Researcher: The target is the tRNA threonylcarbamoyladenosine biosynthesis protein TsaE from Bacteroidota: MMLKASSLAELDEIAKRIIDCSKEKKVILFYGEMGAGKTTLIKIICKLLKVEDLTSSPTFSLVNEYYSPLLEESVYHFDFYRVDEEEEAMDMGVEDYFYSDSYCLVEWPEKIPNLLPESYVTVRVEQKAEERIYTIQ

The starting nanobody, numbered sequentially, is: QVQLVESGGGLVRTGGSLRLSCAASGSTSKSYMTKWYRQAPGLQREWIATINYRGSINYASSVEGRFTGSRENEETVYLYLNNLEPEDTAVYYCEVRPRRTGLKYWGQGTQVTVSS

Predicted structure:
């Protein structure tokens, strides 16, 4: 499905749609160029999931772990931008997170093509003029 | 089934340190994700740290820099509590998740009390 947003209020509805589409496939892959708005959308999804301490800066790890009192479960945010070799992601155990039945919000999934699970949701983010286009599959 | 024993809690003065342990046994699985939580009376359960199957560790921001986790072996993880403050007073629980089972096991908890 293809959705458009030009304001933060419209972005909430897109985030709700992504959550609704991902109830059975909680690994969500975010594609788009740097600065396209992937991280902003991920933060809104995390806010809708009621995670604690959402705005913590990434540390030196490839994964940020948040806790959702609403879900009573962790929510994981991955950013593979700086990964040069898939072995880095394999060594931190990325596959075990993907099979944990927790939300896994993945930026730069193209860095780990051989480690992706068999099922997932994809979100492609494109900037066109003053609006963003979101393709959810 | 997996059986869990938390230990190492106790009474300590502000600024003191404790080492908590979570020992899991009873499963043929050799790898566990271990999560630490704490709960003070009348408050919601708070996630503290996760030690994943490979030994990498994530911390809640409230304890980062003061608490340190480690995996001793396939059955035992530790949580080192340093520079303890009265607000760290709680029952500390571990949760163990054997790989790819969907199962979660909880211990009965260990009390940590920090006095001024």
């Amino acid at each position: 499905m293809m959705l458009k947003a030009s304001s933060l209020a419209e972005l909430d509805e897109i985030a709700k749609r992504i959550i609704d589409c991902s109830k059975e496939k909680k690994v969500i892959l975010f594609y788009g160029e740097m600065g396209a708005g992937k991280t902003t959308l991920i933060k809104i999804i995390c806010k809708l999931l009621k995670v604690e301490d959402l705005t913590s800066s990434p540390t030196f790890s490839l994964v940020n772990e948040y806790y959702s009192p609403l879900l009573e479960e962790s929510v994981y945010h991955f950013d593979f931008y700086r990964v040069d070799e898939e072995e880095e992601a394999m060594d931190m155990g990325v596959e075990d997170y993907f099979y944990s039945d927790s939300y896994c919000l993945v930026e730069w999934p193209e860095k780990i093509p051989n480690l992706l699970p068999e099922s997932y949701v994809t979100v492609r983010v494109e900037q066109k003029a003053e609006e963003r286009i979101y393709t959810i599959q | 089934q997996v059986q869990l024993v938390e230990s190492g809690g106790g009474l300590v003065r502000t600024g003191g340190s404790l080492r908590l342990s979570c020992a899991a046994s009873g499963s043929t699985s050799k790898s566990y994700m271990t999560k630490w939580y704490r709960q003070a009376p009348g408050l919601q359960r708070e996630w503290i740290a996760t030690i994943n199957y490979r030994g990498s560790i994530n911390y809640a921001s409230s304890v980062e820099g003061r608490f340190t986790g480690s995996r001793e072996n396939e059955e035992t993880v530790y949580l080192y509590l340093n520079n303890l403050e009265p607000e760290d007073t709680a029952v500390y629980y571990c949760e163990v998740r054997p790989r790819r089972t969907g199962l979660k096991y909880w211990g009965q908890g260990t009390q940590v009390t920090v006095s001024s």

Modeller: All structures and outcomes here come from computational predictions of the interface, not from measurements.

Researcher: Round one is R100->Y in the binder's CDR3, where arginine rests against target Y99. Can the variant out-bind the starting sequence?

Modeller: No, it is predicted to tie, so the start remains the parent sequence. The tyrosine finds no stable contact, and binder M33 loses touch with target Y97, apparently at little cost.

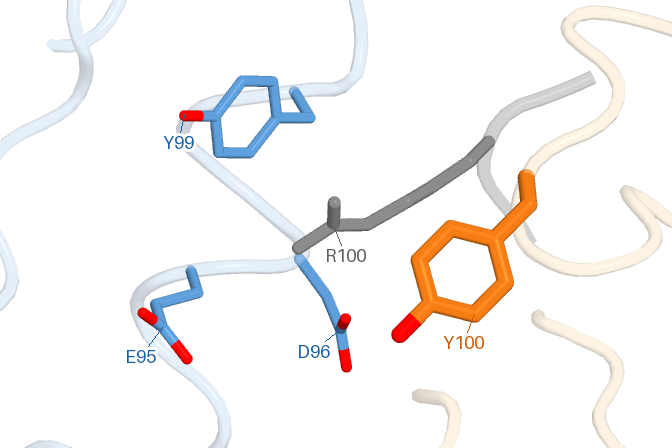
R100->Y near target E95, D96 and Y99, with the old side chain gray, the new one orange and target residues blue. The close-ups each come from a single predicted structure, whose polar contacts are dashed; only those that persist from model to model count as bonds in the text.

Researcher: In CDR2, N58 hydrogen-bonds to target E65 and packs against it. Is N58->M an upgrade?

Modeller: No, a predicted downgrade. Methionine lies against target V63, E65 and Y97, but its side chain cannot donate a hydrogen bond, and the extra packing seemingly fails to compensate.

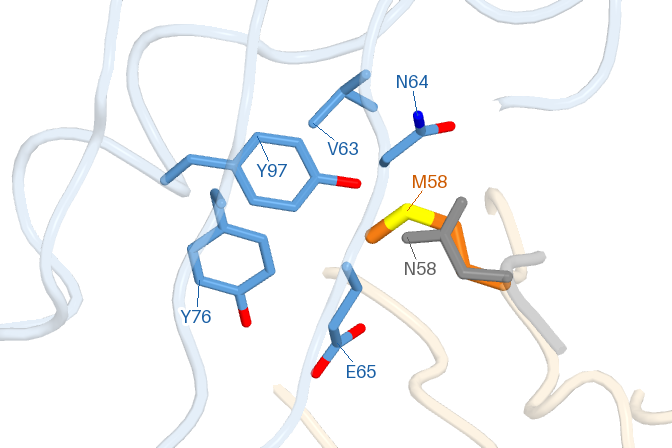
N58->M with target V63, E65 and Y97.

Researcher: G102 in CDR3 has no consistent target contact. Is the G102->N variant predicted to be the better binder?

Modeller: Yes, predicted better, and it becomes the parent sequence. Asparagine only grazes target Y99 and D101, which hardly explains the gain. Replacing a flexible glycine may steady the loop.

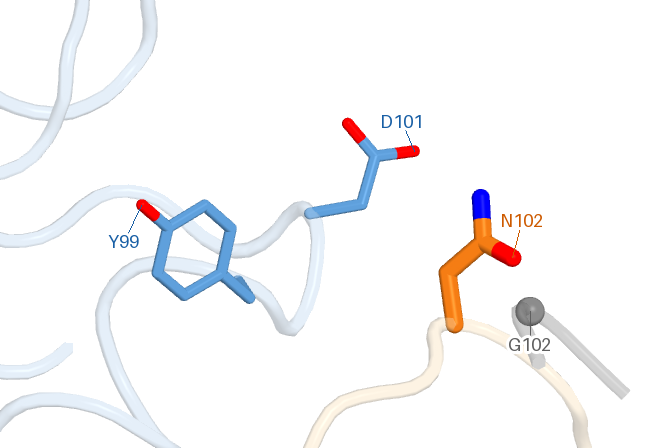
G102->N with target Y99 and D101.

Researcher: Next come T50->V, Y53->R and N58->G together in CDR2. T50 and N58 hydrogen-bond to target E65, while Y53 leans on target D96. Is this a weaker or stronger partner?

Modeller: Far weaker, the prediction suggests, with no reliable binding arrangement. Neither valine nor glycine has a side chain that can hydrogen-bond to E65, a plausible cause, though the three effects cannot be separated.

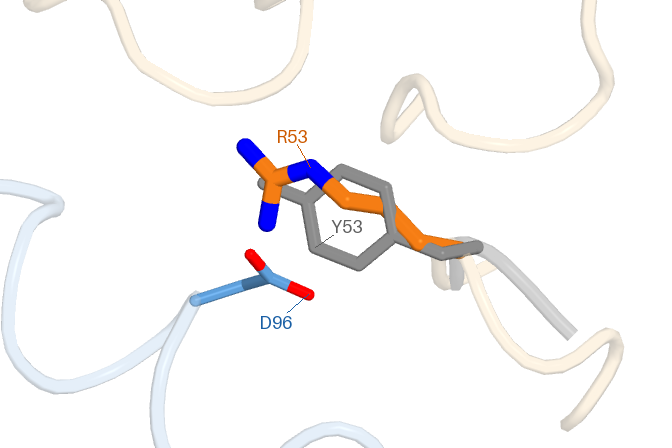
Y53->R near target D96, with the variant overlaid on the earlier pose.

Researcher: Can T50->R alone, replacing the threonine bonded to target E65, out-bind the parent sequence?

Modeller: No, it is predicted to fall far short, and its placement becomes uncertain. Arginine complements glutamate in charge, but is probably too long for a spot that fits a small hydroxyl-bearing residue.

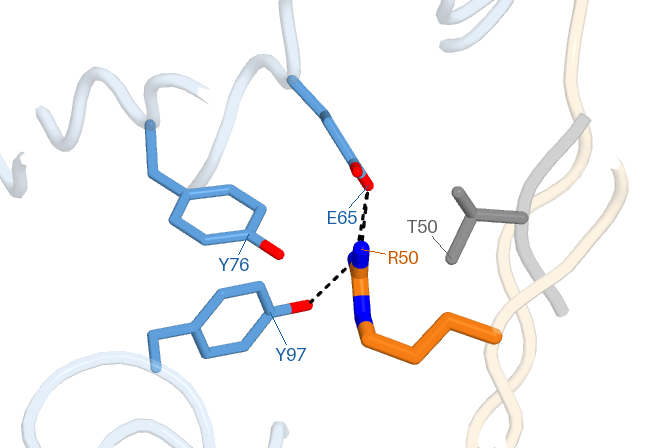
T50->R with target E65, Y76 and Y97.

Researcher: In the current parent sequence, R100 forms a salt bridge with target E95 and a backbone hydrogen bond to target D96. Is R100->Y an upgrade here?

Modeller: No, a downgrade in the model. Tyrosine again settles on nothing. This time the arginine has polar contacts to lose, which may be why the same substitution now carries a cost.

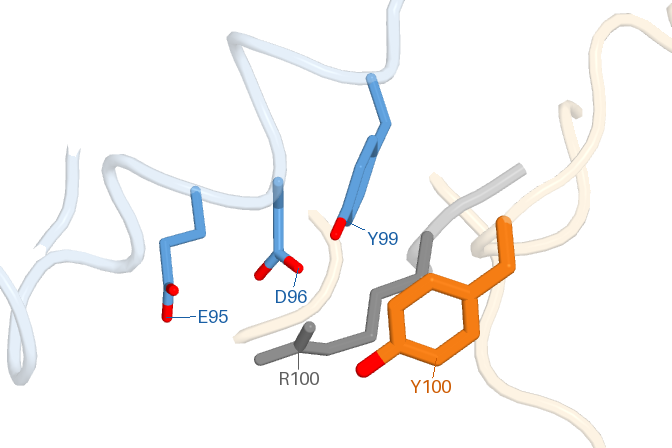
R100->Y with target E95, D96 and Y99.

Researcher: Consider R54->S in CDR2 with R100->D and K104->R in CDR3. R54 packs against target D91 and hydrogen-bonds to its backbone, R100 pairs with target E95, and K104 with target E73. Is this predicted to be the better binder?

Modeller: No, predicted much worse. R104 keeps the salt bridge, but S54 only brushes target D91 and M92, and D100 has no lasting contact. Removing two arginines and adding a carboxylate probably suits this acidic surface poorly, though no single substitution can be blamed.

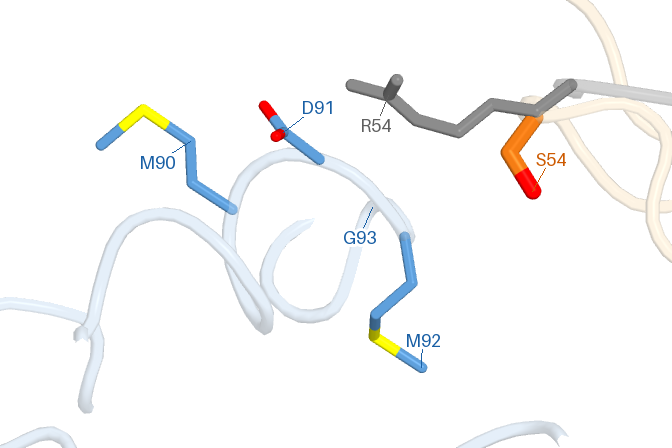
R54->S with target M90, D91, M92 and G93.

Researcher: R97 in CDR3 makes a salt bridge with target E73. Does R97->H give a weaker or stronger partner?

Modeller: Weaker, it appears from the model. Histidine sits against target S100 instead. Shorter and mostly uncharged, it likely cannot replace arginine opposite the glutamate.

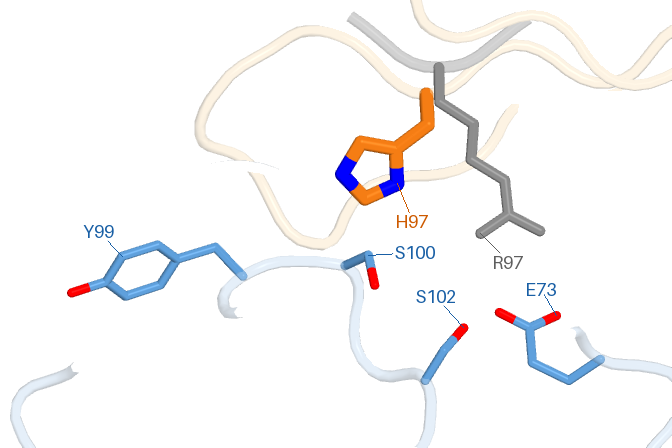
R97->H with target E73, Y99, S100 and S102.

Researcher: K35 in CDR1 forms a salt bridge with target E65 and hydrogen-bonds to target S74 and Y76. Can K35->P out-bind the parent sequence?

Modeller: No, it falls far short in the prediction, with no dependable pose. Proline removes the amino group that ties those strand residues together, and may also distort the binder's backbone.

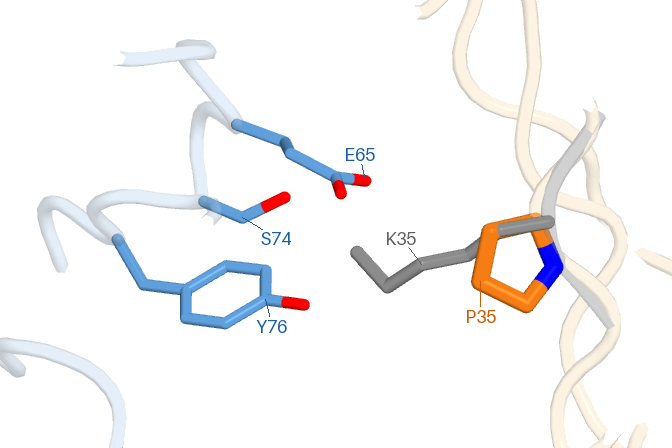
K35->P near target E65, S74 and Y76, with the variant overlaid on the earlier pose.

Researcher: Now M33->Y in CDR1, with Y53->L and R97->Q. The old residues respectively touch target Y97, touch target D96 and pair with target E73. Is that an upgrade?

Modeller: No, a large predicted downgrade, and the model cannot settle on a complex. Losing the charge at binder position 97 may contribute, as with histidine, but the other substitutions could matter too.

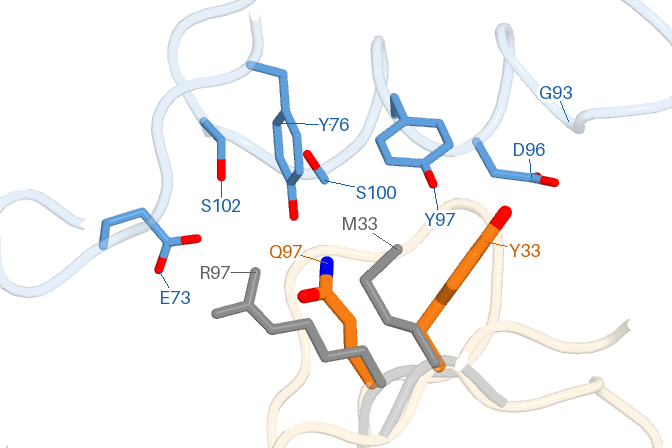
M33->Y and R97->Q near target E73, D96 and Y97, with the variant overlaid on the earlier pose.

Researcher: T50->H puts a ring in place of the threonine that hydrogen-bonds to target E65. Is it predicted to be the better binder?

Modeller: No, predicted far worse, without a trustworthy docking position. Histidine can donate a hydrogen bond, so its result, alongside arginine's, suggests that size and geometry matter here.

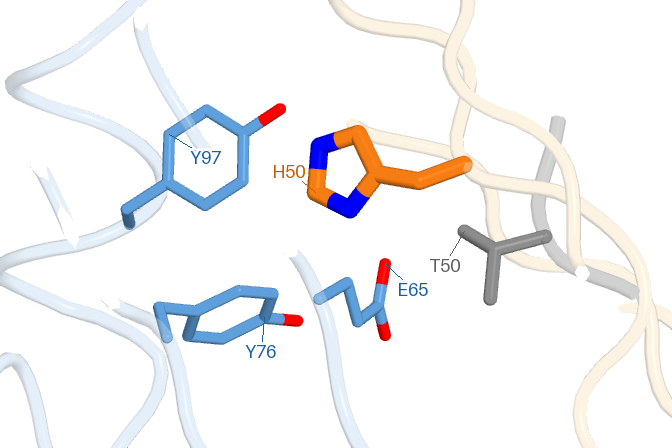
T50->H with target E65, Y76 and Y97.

Researcher: Take M33->L, R54->T and R99->Y, one in each CDR. M33 contacts target Y97, R54 holds target D91, and R99 packs and forms a salt bridge with target D96. Weaker or stronger?

Modeller: Much weaker, by the prediction, and no clear binding mode emerges. R54 is again replaced in a variant that fares badly, which hints at its value without isolating it.

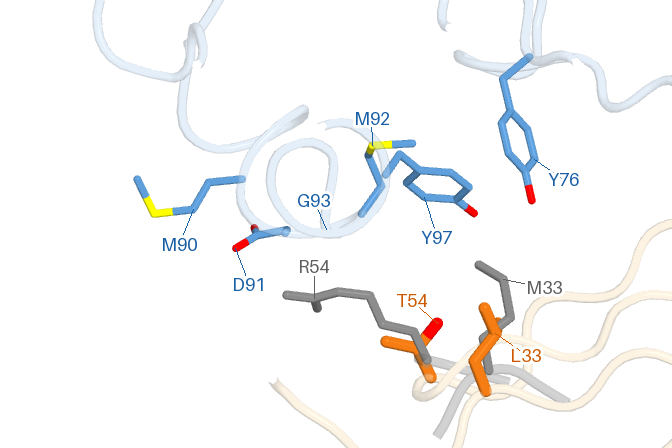
R54->T and M33->L near target D91, M92 and Y97, with the variant overlaid on the earlier pose.

Researcher: S56 in CDR2 makes no regular contact with the target. Can S56->F out-bind the parent sequence?

Modeller: Yes, it is predicted to, and it is carried forward. Phenylalanine packs against M92 on a target helix. That hydrophobic contact apparently outweighs losing binder N58's hydrogen bond to target E65 and binder R99's packing against target D96.

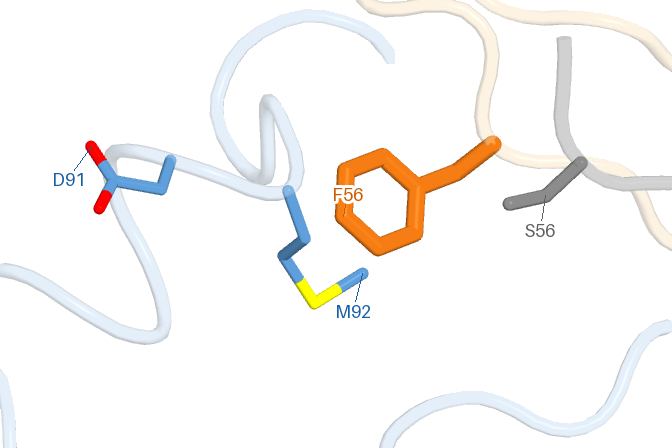
S56->F with target D91 and M92.

Researcher: S29 in CDR1 also lacks a stable target contact. Is S29->N an upgrade?

Modeller: No, more of a predicted sidegrade, so serine stays. Asparagine doesn't engage the target either, and the position seems too distant to matter.

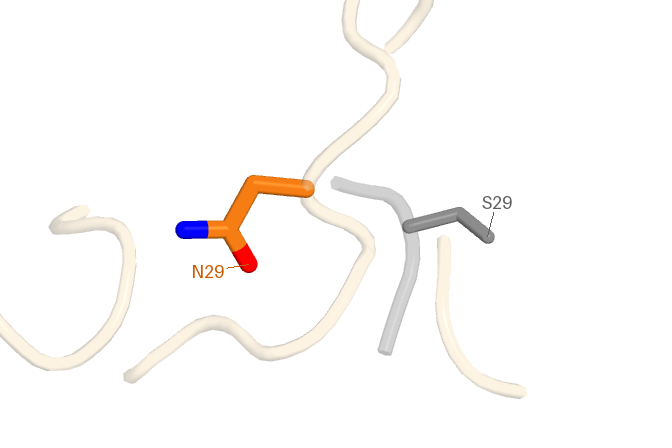
S29->N, with the old binder overlaid on the new pose and no target residue close enough to draw.

Researcher: F56->Y adds a hydroxyl to the ring lying against target M92. Is this predicted to be the better binder?

Modeller: No, predicted comparable, and phenylalanine stays. Tyrosine keeps the M92 contact and also reaches target V63. The shared aromatic ring probably supplies the benefit.

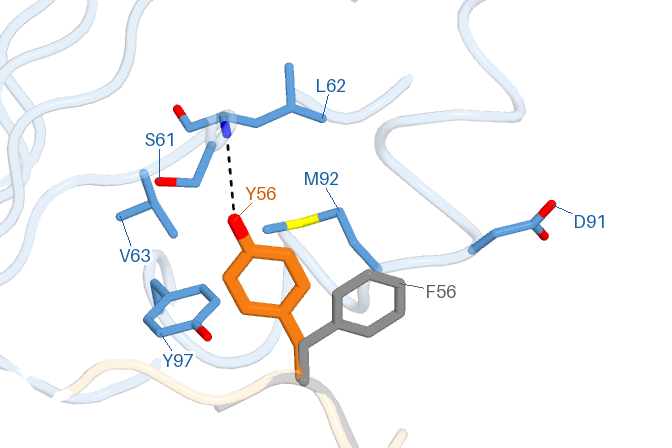
F56->Y with target V63, D91, M92 and Y97.

Researcher: K35->L replaces the lysine linking target E65, S74 and Y76. Is the variant a weaker or stronger partner?

Modeller: Far weaker, the model indicates. Leucine makes only glancing contact with E65 and S74. A hydrocarbon side chain presumably leaves this polar cluster unsatisfied.

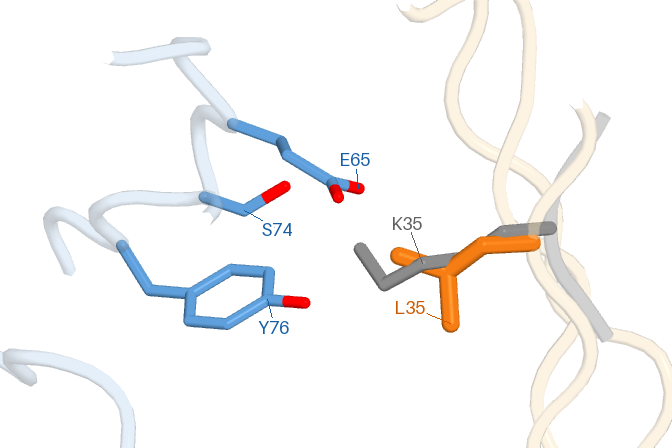
K35->L with target E65, S74 and Y76.

Researcher: K35->R keeps the positive charge facing those same target residues. Can it out-bind the parent sequence?

Modeller: No, it is predicted to fall short, though by less than leucine or proline. Arginine pairs with target E73 instead of E65 and hydrogen-bonds to target Y76 and S102, while binder F56 loses target M92. Charge seems to help, but lysine's reach and shape apparently fit best.

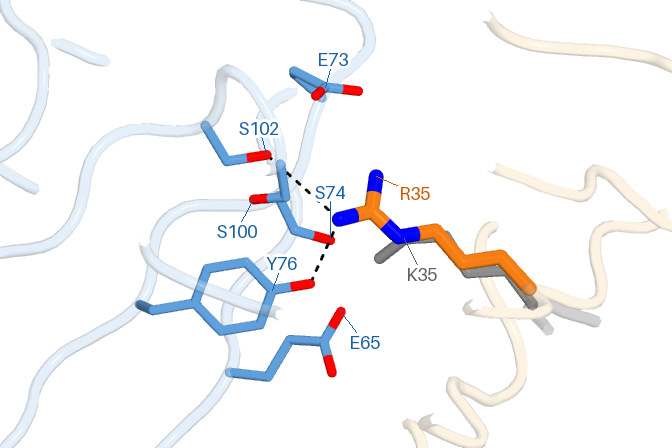
K35->R with target E65, E73, S74, Y76 and S102.

Researcher: Now Y53->S, R99->V and R100->Y together. Y53 packs against target D96 and makes a backbone hydrogen bond to it. R99 forms salt bridges with target E95 and D96, and R100 pairs with target E95 while touching target Y99. Is this an upgrade?

Modeller: Yes, a predicted upgrade, and all three are kept. S53 retains the backbone bond and adds a hydrogen bond to D96, which V99 packs against. Y100 hydrogen-bonds to E95 and lies against both E95 and target Y99. Close fit seems to make up for the lost salt bridges. R100->Y never helps alone, so its new neighbours or the earlier F56 may let it settle, but the credit belongs to the combination.

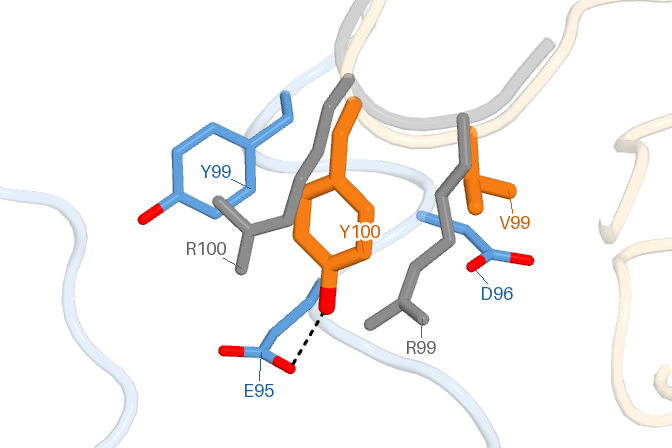
R100->Y and R99->V with target E95, D96 and Y99.

Researcher: Which design is best overall?

Modeller: That one, carrying Y53->S, S56->F, R99->V, R100->Y and G102->N. It is predicted to bind far better than the start, with a confidently modelled interface: QVQLVESGGGLVRTGGSLRLSCAASGSTSKSYMTKWYRQAPGLQREWIATINSRGFINYASSVEGRFTGSRENEETVYLYLNNLEPEDTAVYYCEVRPVYTNLKYWGQGTQVTVSS

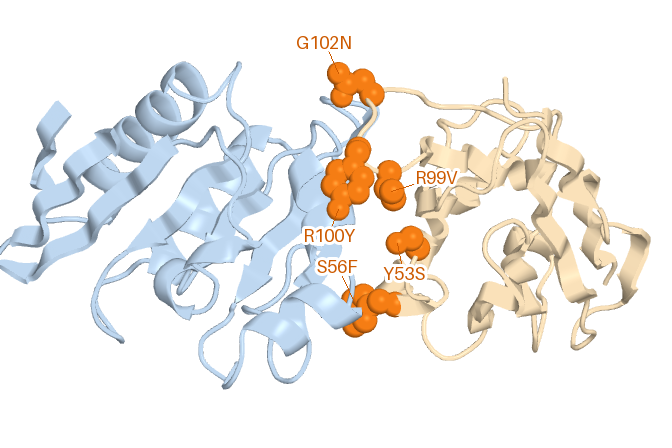
The whole final complex, with the target pale blue, the binder pale orange and side chains that differ from the start as orange spheres.

Researcher: What does this target want from a binder?

Modeller: Against the target's strands, the predictions favor precise polar partners: lysine at binder position 35 for E65, S74 and Y76, a small threonine at 50 for E65, and asparagine at 58, which finally bonds to the V63 backbone. Binder R97 and K104 supply positive charge for target E73. Framework Y37 and W47 rest on target Y67, and framework S61 bonds to target D53, though none of those three is varied.

Against the helical patch, they favor close packing mixed with hydrogen bonds. That means an aromatic ring at binder 56 for target M92, binder M33 and N52 for target Y97, binder R54 for target D91, and the S53, V99 and Y100 combination around target E95, D96 and Y99. Asparagine is preferred to glycine at binder 102, possibly for loop stability.

They disfavor bulk at binder 50, any tested replacement of K35, methionine at 58 and loss of the charge at 97. An acidic target does not reward arginine everywhere in these models: the side chain also has to fit.